# Shaping a minibinder against a Roadblock/LAMTOR2 domain

The surface our binder covers is a largely nonpolar stretch of helix and sheet, bordered by loops and a few charged side chains. It belongs to a Roadblock/LAMTOR2 domain-containing protein from Archangiaceae. Every structure and binding effect we discuss is calculated, and none is measured.

The target sequence: MEAVRNICRDLVEGLEGGLACAVIDLRTTQLIGVYNKVTGKSTLHEAVVAGFAEMFRGPSVTRVEQLVRMQRGIPENGDYAFQEIQIVSRNNLHFASVLSQGRAALMLITSRSTRLEEGWRGVREHIPRIEAVLSTAH

The starting binder, 93 residues long: SSLSEKEKKKEIADEEAKEVGFSSIEEVFKSPDNVYKLSQKVLETYYKKNPIAGLQFAVATYPLLTTLAMSDDEEEIEDAKDEFIDALSELVS

Folding the sequences together gives this model.
């Protein structure tokens, strides 16, 4: 998926501290495209892909979100409860967003030098381009 | 016992690694595949008891996987290991 990789590259290269960006099919747990500035590789370790998907569709996440929905009176609707996930680790920032109505999600990894506001702006600005590519390829 | 809190958490992680069939937590950290395998067995065992801690553990697992797959910086790797061990200890306690 060269078009997806090129959009990922634009996002990573347009950010101070950008390191890697990928798009992952959440239904199949498969990599759709990746740009990795750190390694230069056109692939991503399968365990990383699986661990990423766990954050959206894993049993712990599903259980917590079901409890929140019940407490708020929100009916089950089949959507992932988390649409966006931000992780601030000691050395990195991670941004993740569902796209294509839950079919896929984008992951972005940056250093701590990236401003959170700029990371999210970058993610949200590039999602429509990715969605357009995915809608024409399937 | 004079073990630091960090050393006690590492012992817990070693015990969980052995329950899954690894010799130690250090063997687990040798590859992202090992980390993911351990993480799935731990989640399967403990998540119903404490789903919030399970979520925290999944959230700590992902950065360790990315760090092991992408970084050769020993300090970054050790930081990610510590965060994973902390989350593991919280989940299994």
């Amino acid at each position: 998926m060269e078009a997806v990789r090129n959009i990922c590259r634009d996002l990573v290269e347009g950010l101070e501290g950008g390191l890697a960006c990928a798009v992952i099919d959440l239904r199949t747990t498969q990599l759709i495209g990746v740009y990795n500035k750190v390694t230069g590789k056109s692939t991503l370790h399968e365990a990383v892909v699986a661990g990423f998907a766990e954050m959206f569709r894993g049993p712990s996440v599903t259980r917590v979100e079901q409890l929140v929905r019940m407490q708020r009176g929100i009916p089950e609707n089949g959507d992932y409860a988390f649409q966006e996930i931000q992780i601030v680790s000691r050395n990195n920032l991670h941004f993740a967003s569902v796209l294509s109505q839950g079919r896929a999600a984008l992951m972005l990894i940056t250093s701590r030098s990236t401003r959170l506001e700029e990371g999210w702006r970058g993610v949200r600005e590039h999602i429509p381009r990715i969605e357009a590519v995915l809608s024409t390829a399937h | 016992s004079s073990l630091s809190e960090k050393e006690k958490k590492k012992e817990i992680a070693d015990e969980e690694a052995k329950e899954v069939g690894f010799s130690s937590i250090e063997e687990v950290f040798k590859s992202p595949d090992n980390v993911y395998k351990l993480s799935q067995k731990v989640l399967e065992t403990y998540y119903k008891k404490n789903p919030i801690a399970g979520l925290q553990f999944a959230v700590a697992t992902y950065p360790l996987l990315t760090t092991l797959a992408m970084s050769d910086d020993e300090e970054e790797i050790e930081d990610a290991k510590d965060e994973f061990i902390d989350a593991l200890s919280e989940l299994v306690s």

The binder's helices 3 and 4 lie across this surface, while helix 5 meets the target loop holding R90 and N91. Each round makes swaps in the baseline, the best design so far, and is compared with it.

## Helix 1 and the central face

We begin with K to R at position 10, which is predicted to be neutral. Neither side chain, out on helix 1, keeps contact with the target. The baseline stays.

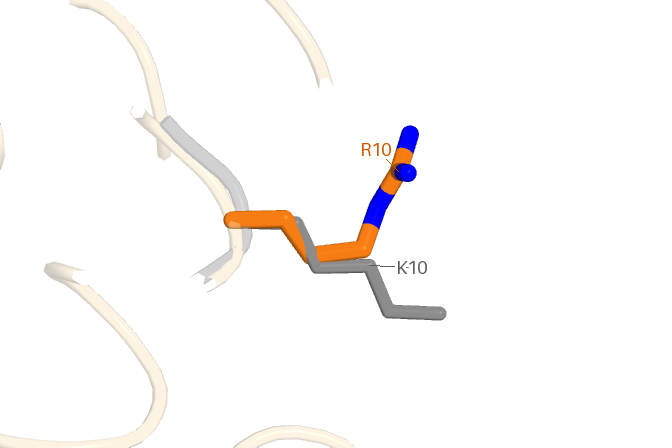
K to R at position 10, with the old side chain gray and the new orange; target residues, blue in these views, are too distant to appear. Here and below, any dashes link polar atoms that lie close in one sampled model; the description keeps to bonds found in a majority of the models.

Round 2 combines Q to G at position 40, P to V at 51, Y to V at 62 and M to I at 70. The result is a far poorer predicted binder. Binder Y62 reaches target F52, M55, I87, H94 and M107, and the shorter valine loses F52 and H94. An underfilled pocket is a plausible cause, though the other swaps also shift contacts.

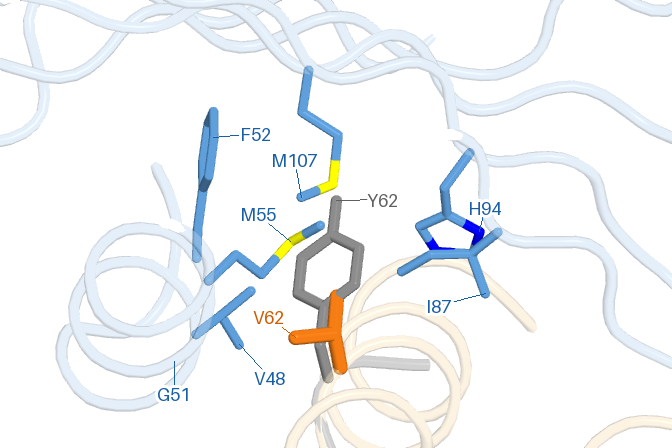
Y to V at position 62, with target F52, M55, I87, H94 and M107.

Next, A to I at position 58 with L to K at 65 is computed to be strongly unfavorable. The isoleucine finds target S60 and V61, but the lysine only grazes target A47 and V48, where leucine sat snugly. A charge probably suits that nonpolar patch poorly.

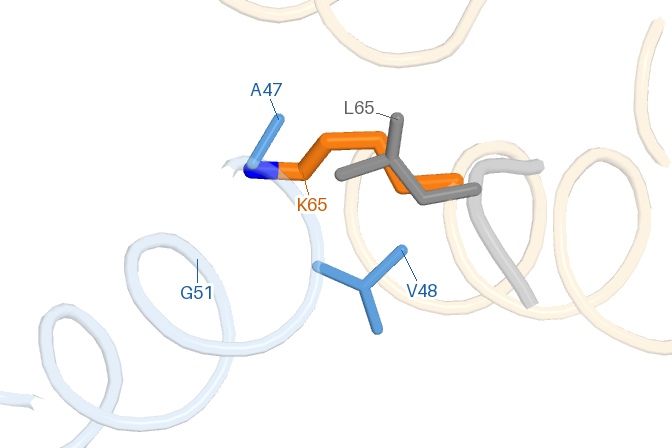
L to K at position 65, beside target A47, V48 and G51.

A to V at position 58, alone, is predicted to boost binding. Alanine on helix 4 hardly reaches target E54 and M55, whereas valine rests against both, apparently filling a small gap. This becomes the baseline.

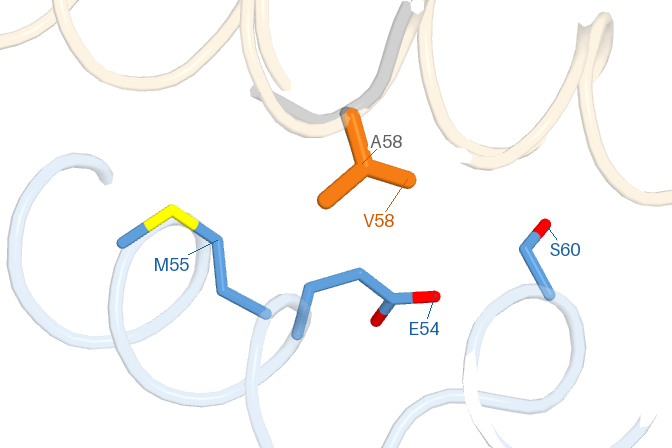
A to V at position 58, near target E54, M55 and S60.

## Helix 3 and the interface rim

Y to F at position 36 ranks about level with the baseline. The ring stays on target A50 and G51 and trades A47 for E54, so the hydroxyl seems dispensable. We keep tyrosine for now.

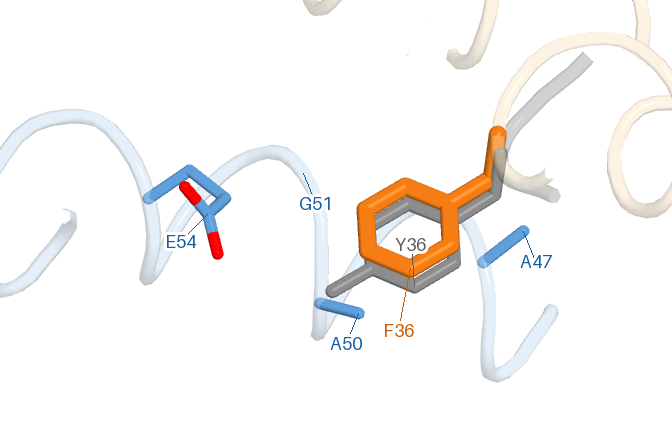
Y to F at position 36, over target A47, A50, G51 and E54.

Round 6 pairs Y to S at position 47 with P to E at 51, and is predicted to be neutral. Serine gives up the ring's contacts with target P59 and R63, while glutamate meets target R63 and L67 as proline does. This rim looks tolerant, unless the swaps offset each other. Neither is kept.

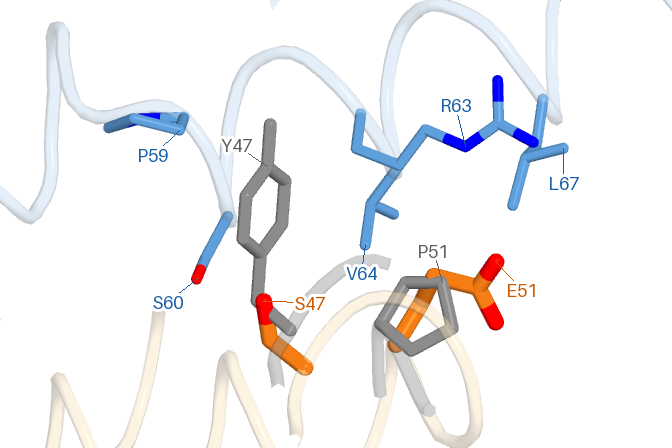
Y to S at position 47 and P to E at 51, near target P59, S60, R63 and L67.

With P to V at position 63, predicted binding is essentially unchanged. Both residues only brush the target near I87 and H94. Binder Y62 gains a hydrogen bond to target H94, but the baseline stands.

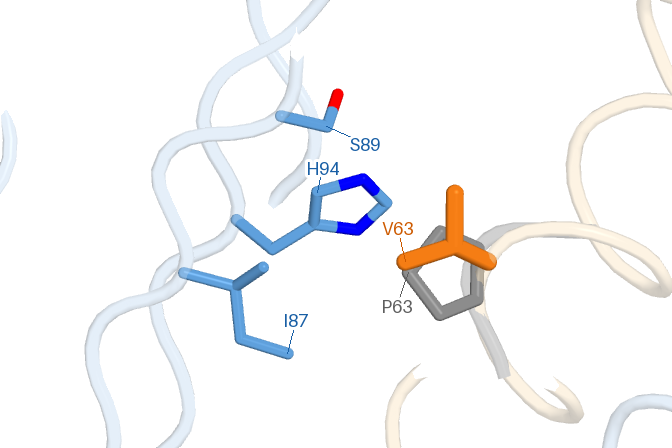
P to V at position 63, beside target I87, S89 and H94.

D to T at position 33 with Y to H at 36 also ranks about the same and is set aside. Threonine loosens the contact with target H45, and histidine retains target A47 and A50 but loses G51. Position 36 seems to accept several kinds of ring.

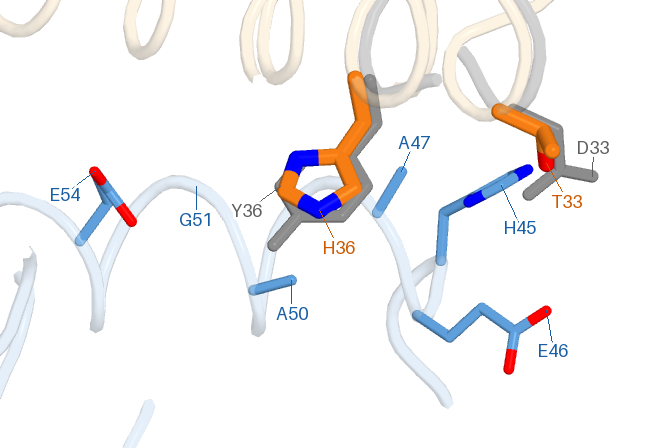
D to T at position 33 and Y to H at 36, near target H45, A47, A50 and G51.

## Helix 4 and its neighbors

Round 9 brings V to L at position 58, Y to I at 62, T to N at 66 and A to Y at 69. Together they are predicted to diminish binding sharply. N66 and Y69 on the binder make new hydrogen bonds, to target H94 and the backbone of target T43. Yet binder I62 loses target F52, I87 and H94, and binder L58 loses target M55. Lost nonpolar contact may outweigh the polar gains.

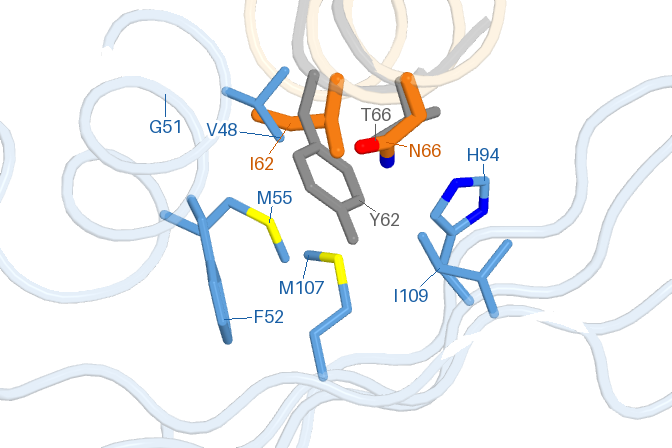
Y to I at position 62 and T to N at 66, with target F52, M55, H94, M107 and I109.

Now take Q to V at position 40, P to G at 63, L to V at 65 and E to D at 75. This variant ranks far worse. It cannot be placed reliably on the target, so we have no new contacts to read. Glycine may loosen helix 4, and valine may fall short of target A47 and V48, but both are conjectures.

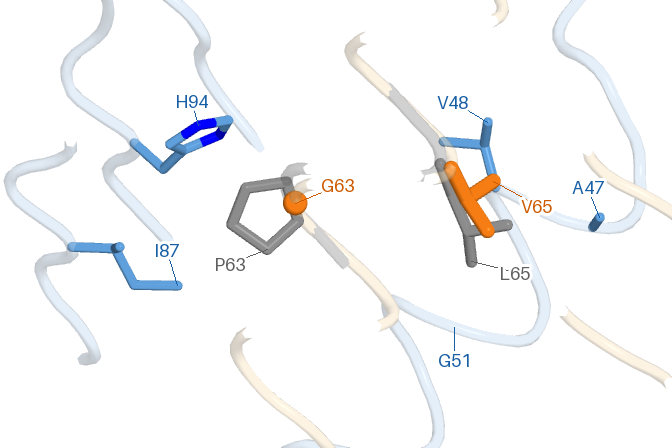
L to V at position 65 and P to G at 63, laid onto the baseline's pose near target A47, V48, I87 and H94.

Q to E at position 40, L to K at 65, E to R at 75 and E to D at 76 are together predicted to be highly deleterious. Again the binding arrangement is uncertain. Lysine at 65 recurs from round 3, which casts suspicion on it without isolating it.

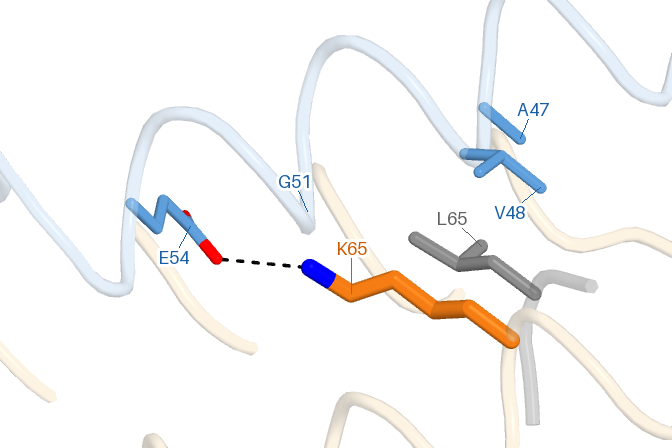
L to K at position 65, with target A47, V48, G51 and E54.

Round 12 tries K to W at position 48, Y to F at 62, P to L at 63 and T to Q at 66, giving a much poorer predicted binder. The tryptophan stays clear of the target. Leucine settles against target I87, S89 and H94, and glutamine hydrogen-bonds to H94. Meanwhile binder F62 loses target I87, and binder L55 leaves target V61 and V64. Bulkier neighbors may be displacing helix 4.

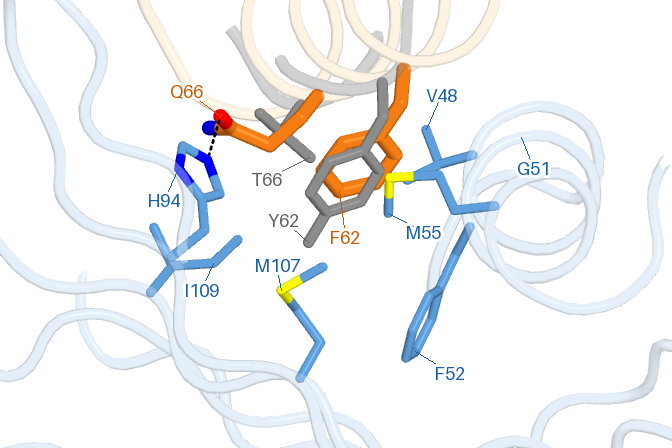
Y to F at position 62 and T to Q at 66, with target F52, M55, H94, M107 and I109.

## Where helices 3 and 4 meet the target's helices

L to F at position 43 is computed to be strongly unfavorable. Leucine just skims target E54 and S60, while phenylalanine presses on S60 and V64. Binder Y36, Y47 and P51 lose target A47, P59 and R63, respectively, which suggests that the rigid ring pushes its neighbors out of place.

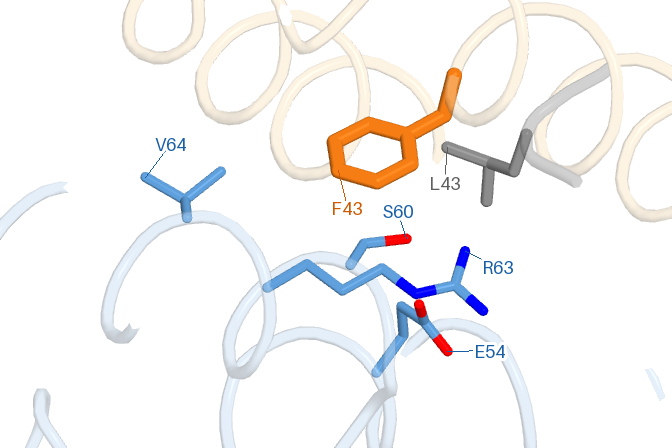
L to F at position 43, among target E54, S60, R63 and V64.

Round 14 joins Y to F at position 36, T to K at 45, P to V at 63 and A to E at 69. The combination is predicted to be beneficial and becomes the baseline. Glutamate reaches target L44 and V48, presumably with its carbon stem, where alanine made only glancing contact. Valine meets target S89, phenylalanine sits as in round 5, and lysine has no lasting contact. Binder Y62 hydrogen-bonds to target H94, and binder M70 adds target L19 and A20. The swaps at 36 and 63 are each neutral alone, and we cannot assign the gain to any one change.

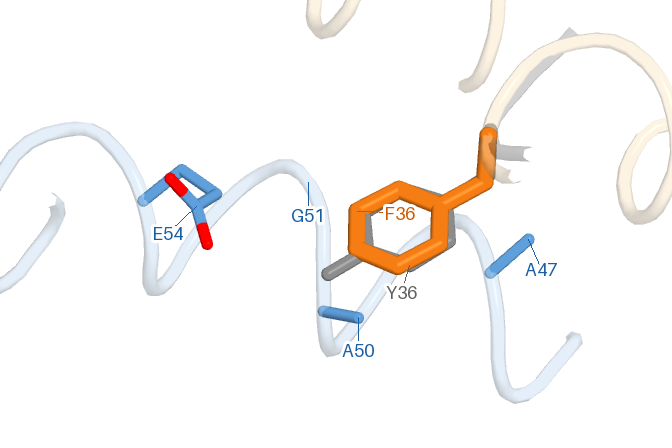
Y to F at position 36, against target A47, A50, G51 and E54.

L to K at position 43 with V to D at 58 ranks better, and both are carried forward. The flexible lysine forms a salt bridge with target E54 and lies against target P59. Aspartate gives up valine's nonpolar contacts and brings a like charge near E54, so its contacts do not explain the gain. The lysine may offset that repulsion, but neither swap is tested alone.

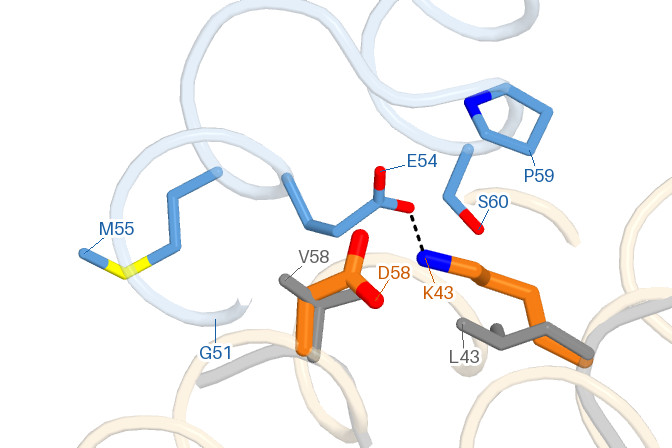
L to K at position 43 and V to D at 58, around target E54, M55, P59 and S60.

## The target's sheet and adjoining edges

Y to F at position 62, by itself, is predicted to diminish binding. The ring keeps most of its partners but loses target I87 and the hydrogen bond to target H94. Binder T66 now bonds to H94, apparently without making up the loss. So the hydroxyl seems to matter here, and tyrosine stays.

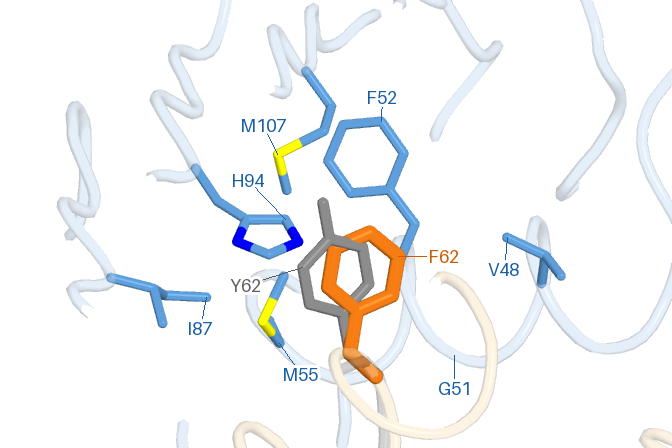
Y to F at position 62, with target F52, M55, I87, H94 and M107.

Round 17 makes L to Q at position 55, V to I at 59, L to M at 65 and E to L at 76, and is computed to be unfavorable. All the new residues keep the old partners, but binder Q40, E69 and M70 lose target E54, L44 and A20, respectively. Polar glutamine beside target V61 and V64 may carry a cost, though the contacts give no clear cause.

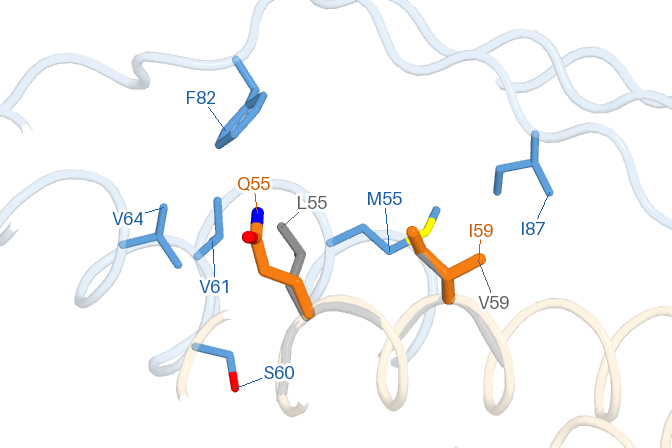
L to Q at position 55 and V to I at 59, near target S60, V61, V64 and I87.

Q to S at position 40, Y to S at 47, G to I at 54 and D to E at 79 together rank much worse. Glutamate preserves the salt bridge to target R90 and the hydrogen bond to target N91. The serines give up contact with target E54 and P59, and isoleucine pushes against target S60. Since serine at 47 is tolerated in round 6, crowding at binder position 54 is a reasonable suspect.

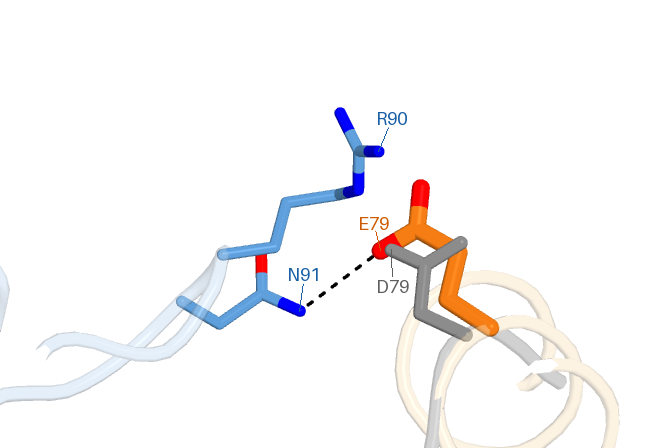
D to E at position 79, facing target R90 and N91.

L to F at position 55 is predicted to be neutral. The ring keeps target V61 and exchanges S60 for M55 and I85, apparently an even trade. Leucine remains.

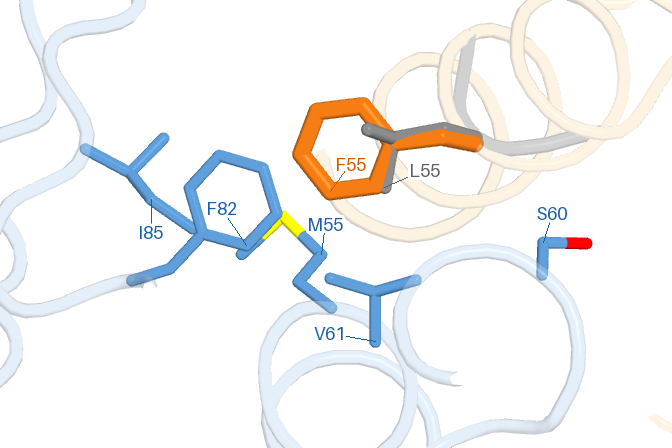
L to F at position 55, among target M55, S60, V61, F82 and I85.

## The whole interface

The best design comes from round 15. It is a far better predicted binder than the start, with a confidently modelled interface, and it carries F36, K43, K45, D58, V63 and E69.

Its sequence: SSLSEKEKKKEIADEEAKEVGFSSIEEVFKSPDNVFKLSQKVKEKYYKKNPIAGLQFDVATYVLLTTLEMSDDEEEIEDAKDEFIDALSELVS

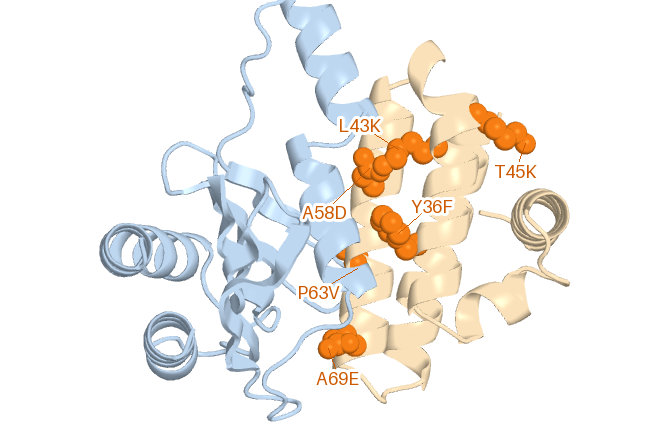
The final complex, with the target pale blue, the binder pale orange and side chains that differ from the start as orange spheres.

What does this target want? The predictions favor tyrosine at binder position 62, with its ring among target F52, M55, I87 and M107 and its hydroxyl at H94. Around it they favor nonpolar side chains: leucine or phenylalanine at 55, leucine at 65 on target A47 and V48, and a ring at 36 over target A50 and G51. The best design also retains V59, T66 and M70 against the target's sheet, though none is tested alone.

At the edges, the favored design pairs binder K43 with target E54, accompanied by D58, and lays binder E69 against target L44 and V48. Binder D79 and E83 form salt bridges with target R90.

The predictions argue most directly against phenylalanine at binder position 43 or 62. From combined swaps only, they also caution against a smaller residue at 62, lysine at 65, and added bulk at 54 or 66.